Interviewer: The target is an N-acetyltransferase from Gammaproteobacteria, with this sequence: MDYSPLAPLKTPLANKFYASEKARAKARNNELIWVAKFQHTIVACAKLSPVDNHWLLTGVHVCSAYRQQGIAQRLITLLCQEQPIIYTFALSHLAGFYQHLGFQHIKPQQLPCELAQRFNAYLKQGRKIIVMIKE

The starting design is a 94-residue minibinder: VKIYKKRIRYGGEDITLYLVENDDPEALLLRVDFDDDDYFLMKAFPDGDRYRLTDEDGNVYSMPLSEILGAVPVDPEELPEEARRAVLEFLRQQ

Computed backbone of the complex, before any changes:
């Protein structure tokens, strides 16, 4: 399994992966994108989205054939290693997964303004999410 | 339709570019040259000494026109089938 960052010019490869997996994520070329490859094929992707001056972990997806192998854990660890503070809006049932990776649950009132606005927009869509931070 | 090919180095990786001649916009195919036939189509608009590139998801990129100097003509049959279909779909939408 080969883990690497994805150059901005190659952003369409992440979107081709998300589309082929019918994932809802879309990557932009101003995001920090990391991929896992098996035999030169992308099998997992995750990214850091800039929100004002903050990094939001988004787009975590692993191809179903490759799940339960610690790929998402490794990918998130590598993606987060250079950033001092990272937020994520985790599905509530995945809180334990993110806690194992060093994220902690925080109240939405503790969010910076731009992140709070984004979180509230997702809540209006009916998502069952919580706010987590890795410092 | 006239198609040109050039290999360039970008971010430490070799990328094969296919430039499809068109009046407006030019189509530019990027293929990652490491054993798969992955491709993605970008619309290329001249902007001074650069191309402004737009992908299918709305991302915008910039590339010096000098990157395509020395591109050589290729037959359309040399394209991978999926890339050729993407070029034809682009031309149909003109």

Where do they meet?

Designer: The structures are computed, and every statement about binding is inferred from them, with nothing measured. The site is a helical stretch of the target, Pro8 to Asn15, plus a loop from Lys26 to Asn29. The binder offers a face of strands. Its Tyr10, Leu30, Met42 and Tyr61 touch target Leu9, its Phe40 covers Pro12 and Leu13, and its Asn59 and Val60 hydrogen-bond to the loop.

Interviewer: Each step makes substitutions in the parent, the best binder so far. What does Gly11→Glu/Tyr61→Trp do?

Designer: The prediction is about level, so the parent stays. Trp61 keeps the tyrosine's contacts with target Pro8, Leu9 and Asn29 and adds Pro12, while Glu11 grazes Pro8 and Leu9. The added contact brings no net gain here.

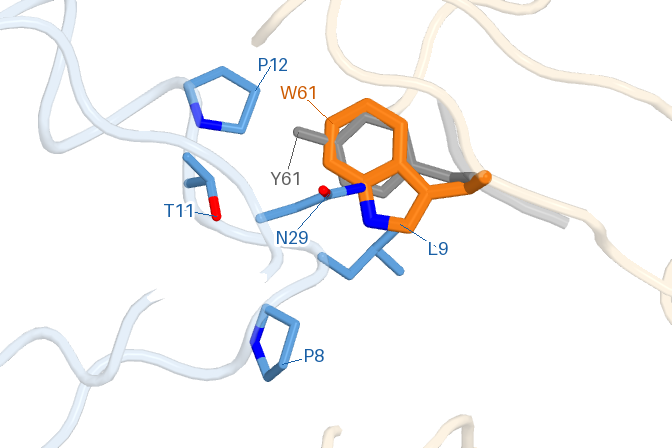
Tyr61→Trp beside target Pro8, Leu9, Pro12 and Asn29, with the old side chain gray, the new one orange and target residues blue. In every panel, a dashed line is a polar contact in that particular model; the text goes by what most predictions agree on, which may be fewer bonds.

Interviewer: And Ile15→Arg?

Designer: It is a far poorer predicted binder, with no reliable placement on the target. Ile15 rests against target Lys10, so arginine probably brings like charges together.

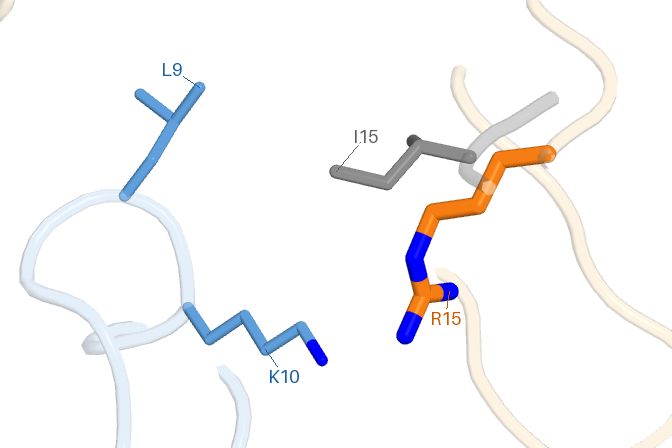
Ile15→Arg near target Leu9 and Lys10.

Interviewer: What about Tyr61→Glu?

Designer: The modelled interface deteriorates sharply, leaving no trustworthy pose. The ring lies on target Pro8, Leu9 and Asn29, and a carboxylate presumably cannot replace it on that largely nonpolar patch.

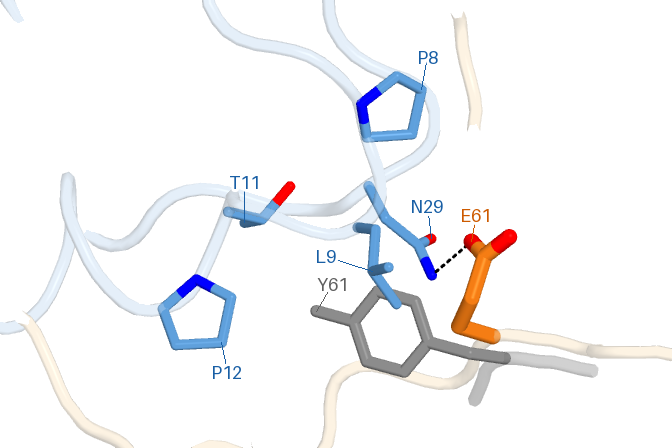
Tyr61→Glu near target Pro8, Leu9, Pro12 and Asn29.

Interviewer: Leu30→Asp/Met42→Asn?

Designer: That comes out far behind in the prediction, and the docking is uncertain. Both original side chains touch target Leu9. Polar replacements probably make poor neighbours for a leucine, though their effects cannot be separated.

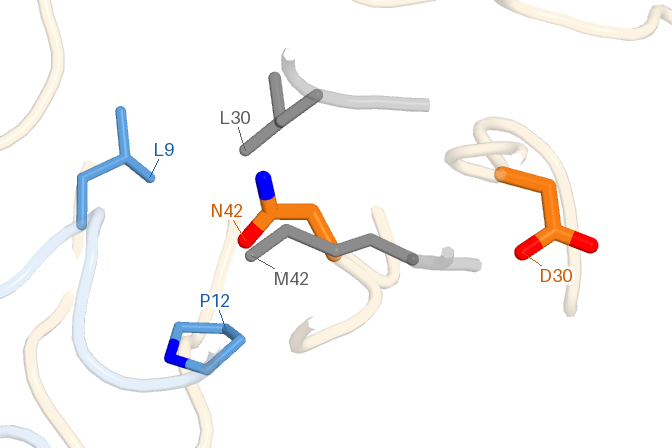
Leu30→Asp/Met42→Asn laid onto the earlier pose, with target Leu9 and Pro12.

Interviewer: How does Phe40→Val/Asp57→Asn/Leu91→Ile fare?

Designer: The modelled interface improves, and this becomes the parent. Val40 covers target Pro12 and Leu13 with less bulk. Asn57 stays against Asn15 but gives up the hydrogen bond to it and the salt bridge to Lys26, and Ile91 makes no steady contact. Binder Phe34 now reaches target Leu9, while binder Asp36 and Asp38 pair with Lys10. The smaller valine may let the surfaces settle differently, but no substitution can take sole credit.

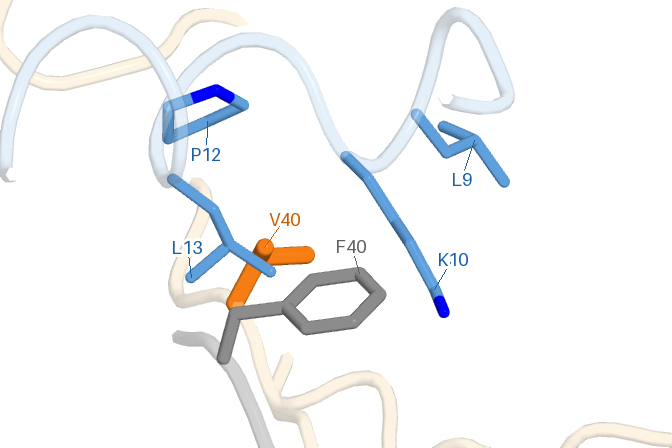
Phe40→Val with the old binder laid onto the new pose, beside target Leu9, Lys10, Pro12 and Leu13.

Interviewer: From there, Val40→Ile/Tyr61→Phe/Met63→Ile?

Designer: It falls behind in the prediction and is dropped. Ile40 adds target Leu9 and Phe61 adds Pro8, with Ile63 making no steady contact, but binder Asp38 loses its salt bridge to Lys10. That loss may outweigh the extra packing.

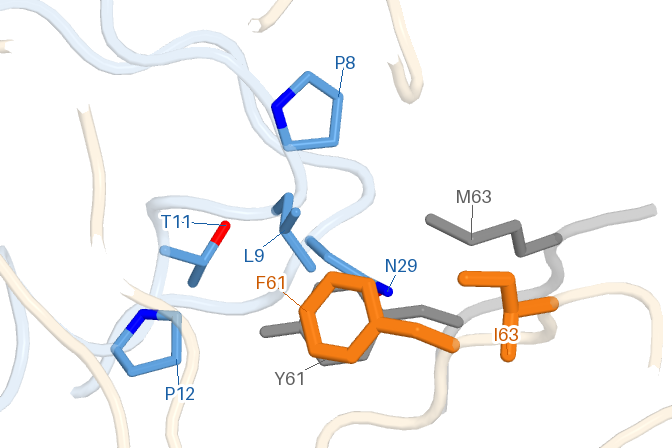
Tyr61→Phe/Met63→Ile near target Pro8, Leu9, Pro12 and Asn29.

Interviewer: What happens with Tyr10→Phe/Val20→Ile?

Designer: This is a better predicted binder, and both substitutions carry forward. Phe10 only brushes target Leu9, where the tyrosine packed against it, and position 20 has no steady target contact either way. The contacts don't explain the gain.

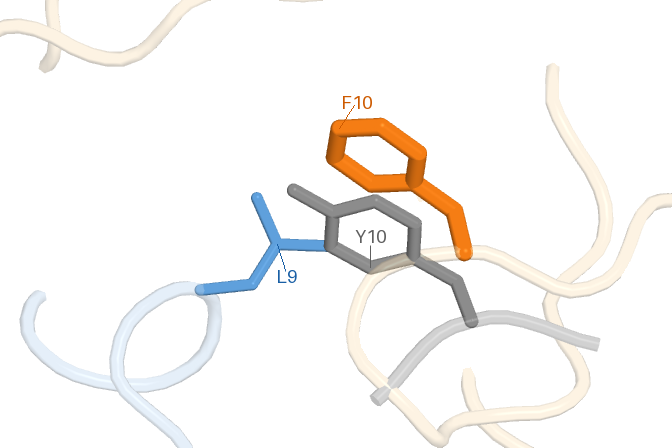
Tyr10→Phe beside target Leu9.

Interviewer: And Glu13→Ala/Phe34→Met?

Designer: The modelled interface deteriorates badly. Glu13 touches target Ala7 and Phe34 lies on Leu9 and Lys10, but neither replacement holds a steady contact. Binder Met42 also leaves Leu9. A flexible methionine may be a poor stand-in for a flat ring, although the alanine could contribute too.

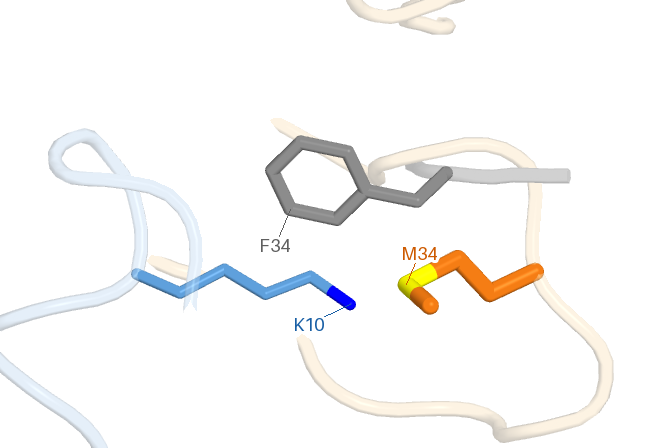
Phe34→Met with the old binder laid onto the new pose, near target Lys10.

Interviewer: Phe34→Tyr/Tyr61→Lys?

Designer: Predicted binding is much poorer, with no dependable pose. Both original rings touch target Leu9. One gains a hydroxyl and the other becomes a charged chain, and either could disturb that nonpolar packing.

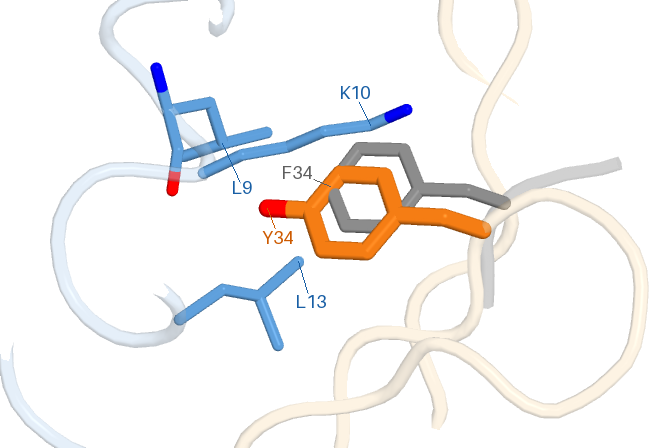
Phe34→Tyr near target Leu9, Lys10 and Leu13.

Interviewer: What of Asp38→Arg/Tyr61→Phe?

Designer: The pair comes out far behind in the prediction. Arg38 still touches target Leu13 and hydrogen-bonds to the backbone of His40, but the aspartate's salt bridge to Lys37 is gone. Phe61 adds Pro8, while binder Met42 loses Leu9. I suspect the charge reversal near target lysines, though phenylalanine at 61 has now featured in two setbacks.

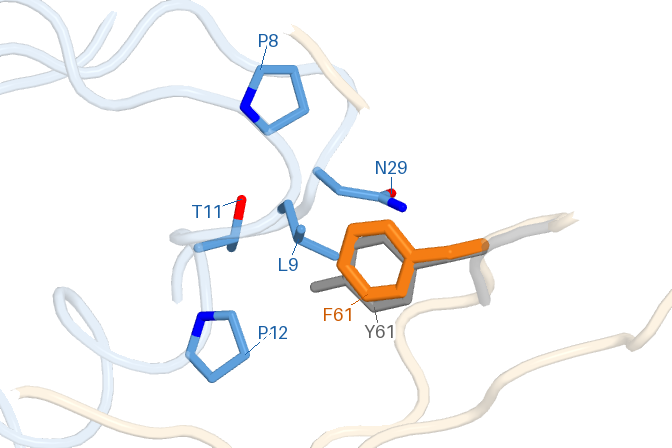
Tyr61→Phe near target Pro8, Leu9, Pro12 and Asn29.

Interviewer: And Tyr61→Trp alone?

Designer: The modelled interface improves, making this the new parent. The tyrosine here touches target Leu9 and Asn29, and tryptophan extends that to Pro8 and Pro12, although binder Met42 leaves Leu9. Its broad ring seems well suited to spanning the prolines. The earlier tie involved a different parent and a companion substitution, so context appears to matter.

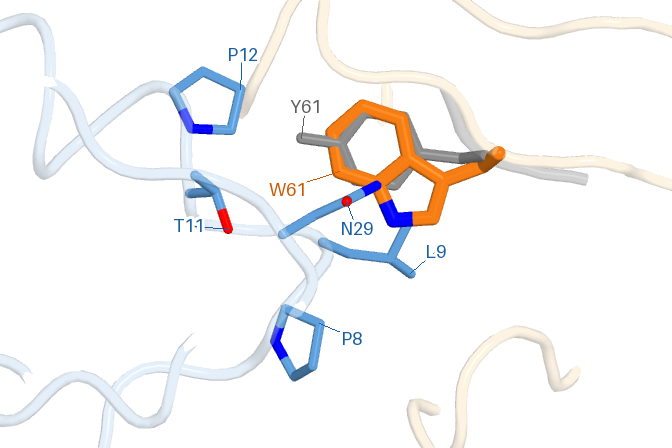
Tyr61→Trp beside target Pro8, Leu9, Pro12 and Asn29.

Interviewer: How about Leu29→Val/Tyr39→Ser?

Designer: It comes out ahead in the prediction and takes over as parent. Binder position 29 has no steady target contact, and Ser39 skims target Leu13 just as the tyrosine does. The contacts offer no explanation.

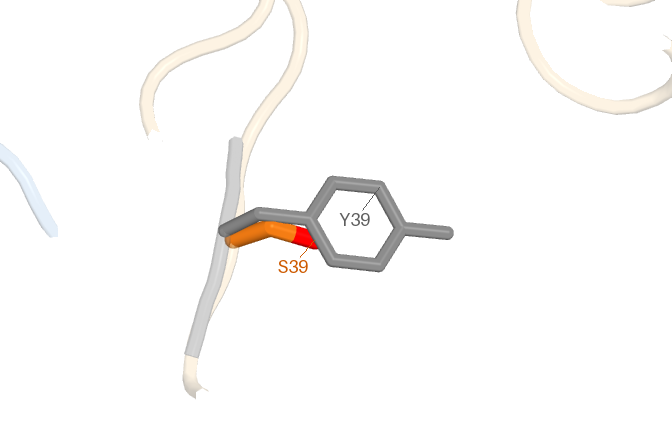
Tyr39→Ser, with no target residue close enough to draw.

Interviewer: Glu13→Asn/Pro25→Ser?

Designer: The prediction hardly moves, and the parent is kept. Asn13 has a lighter touch on target Ala7 and Leu9 than the glutamate, and Ser25 has no steady contact. Binder Ile15 and Met42 pick up Leu9, perhaps compensating.

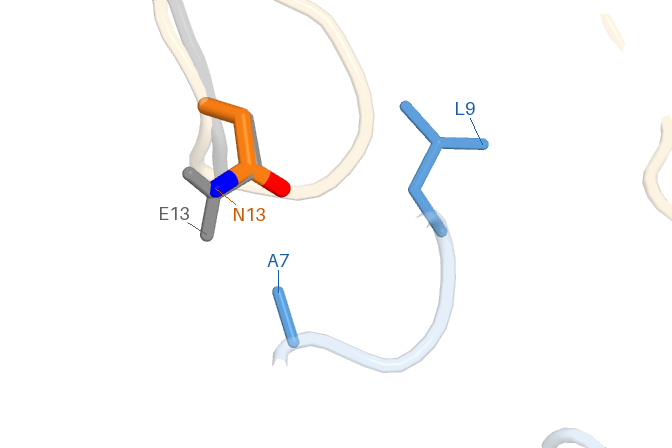
Glu13→Asn beside target Ala7 and Leu9.

Interviewer: What does Glu13→Asp/Asn59→Arg give?

Designer: A far poorer predicted binder. Asn59 hydrogen-bonds to the backbone of target Ala27 and Asn29, whereas arginine merely leans on Asn29. The pose shifts, binder Val60 loses its backbone bond, and Val40 and Trp61 leave target Pro12, despite new salt bridges elsewhere. Asp13 loosens its contacts much as Asn13 does, so position 59 is the likelier cause. A short amide seems to fit that loop.

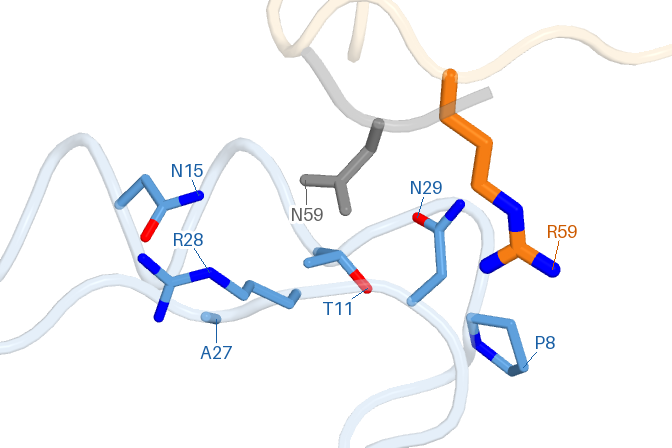
Asn59→Arg near target Asn15, Ala27, Arg28 and Asn29.

Interviewer: And Gly11→Glu by itself?

Designer: The modelled interface is essentially unchanged, so it isn't adopted. Glutamate packs against target Leu9, which glycine only grazes, but that contact has no evident benefit.

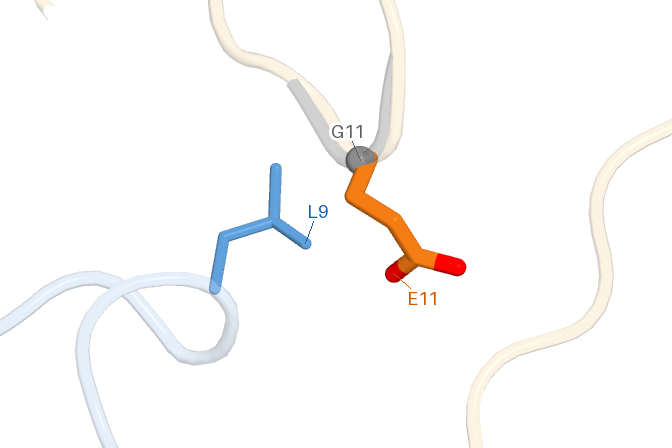
Gly11→Glu beside target Leu9.

Interviewer: Phe34→Asp/Val60→Gln?

Designer: This lands far behind in the prediction. Gln60 keeps the hydrogen bond to target Asn29, which is made by the backbone. Asp34, however, loses the ring's hold on Leu9 and Lys10, and binder Asp38 also parts from Lys10. That points toward position 34.

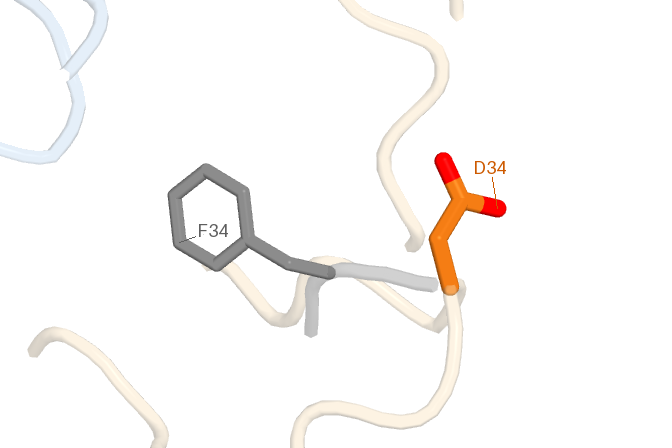
Phe34→Asp with the old binder laid onto the new pose and no target residue close enough to draw.

Interviewer: What about Phe34→Asp alone?

Designer: The modelled interface again deteriorates severely, so this substitution suffices. Asp34 forms a salt bridge with target Lys10, but the ring's packing disappears, along with binder Asp36's bridge to that lysine. A charge pair apparently cannot replace nonpolar cover over Leu9 and the lysine's hydrocarbon chain.

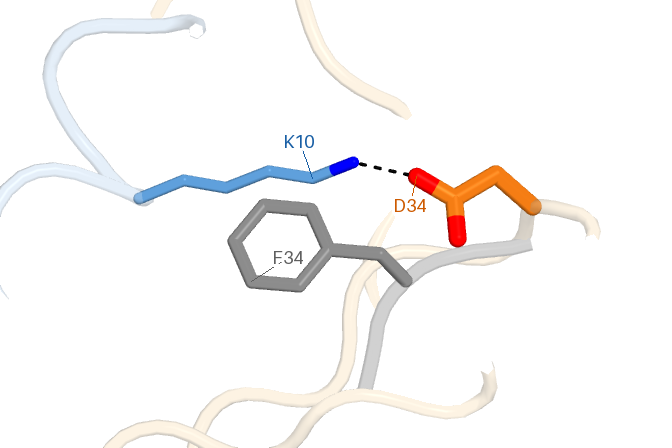
Phe34→Asp with the old binder laid onto the new pose, near target Lys10.

Interviewer: And Glu13→Asn/Leu65→Arg?

Designer: It ties with the parent in the prediction and is set aside. Asn13 again only skims target Ala7 and Leu9, while binder Ile15 and Met42 gain Leu9. Position 65 makes no steady contact, which may be why it tolerates a charge.

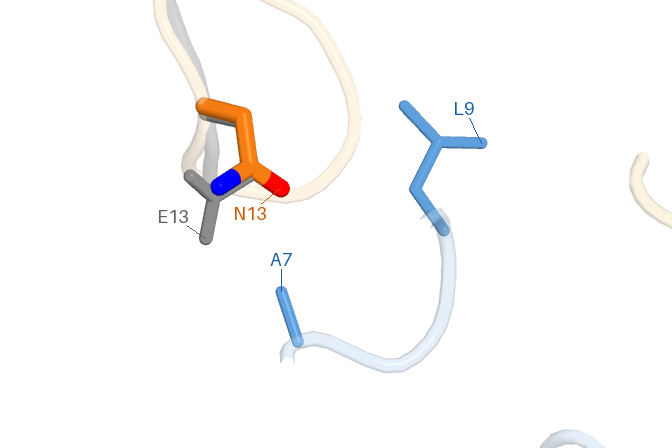
Glu13→Asn beside target Ala7 and Leu9.

Interviewer: Asp37→Gly/Pro76→Phe?

Designer: Predicted binding stays about the same, and the parent stands. Neither binder position steadily touches the target, and Glu13 slips off target Leu9 at no apparent cost.

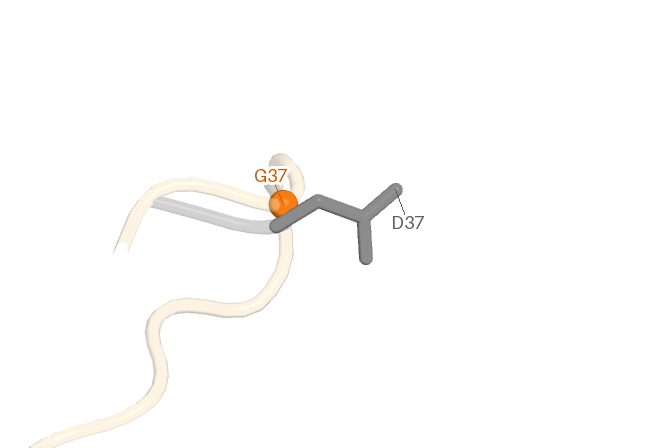
Asp37→Gly, with no target residue close enough to draw.

Interviewer: Which design is best overall?

Designer: The one carrying Tyr10→Phe/Val20→Ile/Leu29→Val/Tyr39→Ser/Phe40→Val/Asp57→Asn/Tyr61→Trp/Leu91→Ile. It is a far better predicted binder than the start, with a confidently modelled interface.

Its sequence is: VKIYKKRIRFGGEDITLYLIENDDPEALVLRVDFDDDDSVLMKAFPDGDRYRLTDENGNVWSMPLSEILGAVPVDPEELPEEARRAVLEFIRQQ

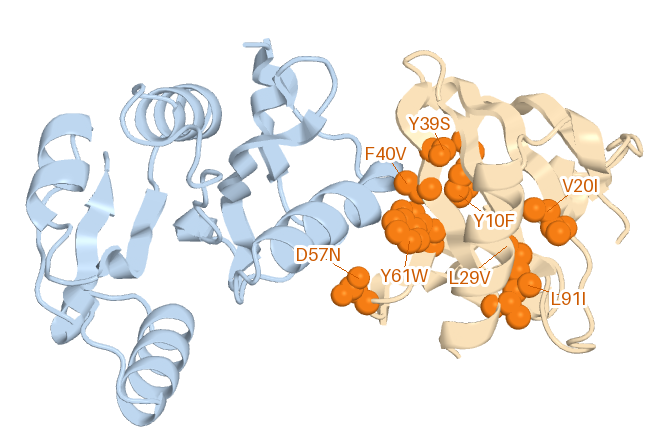
The final complex, with the target pale blue, the binder pale orange and side chains that differ from the start as orange spheres.

Interviewer: So what does this target want from a binder?

Designer: The predictions favor nonpolar cover for its helix, with polar partners around it. That means phenylalanine at binder position 34 over target Leu9 and Lys10, and tryptophan at 61 across Pro8, Leu9, Pro12 and Asn29. Valine at 40 serves on Pro12 and Leu13, though it arrives with other substitutions. Binder Asp36 and Asp38 meet target Lys10, with Asp38 also reaching Lys37, while binder Asn59 and the backbone of Val60 secure the target's loop.

The predictions disfavor acids in place of either ring and arginine at 15. Less certainly, since the substitutions come in pairs, they disfavor arginine at 38 or 59 and polar residues at 30 and 42. Positions 11 and 13 allow some variation, and an extra contact alone is no assurance of better predicted binding.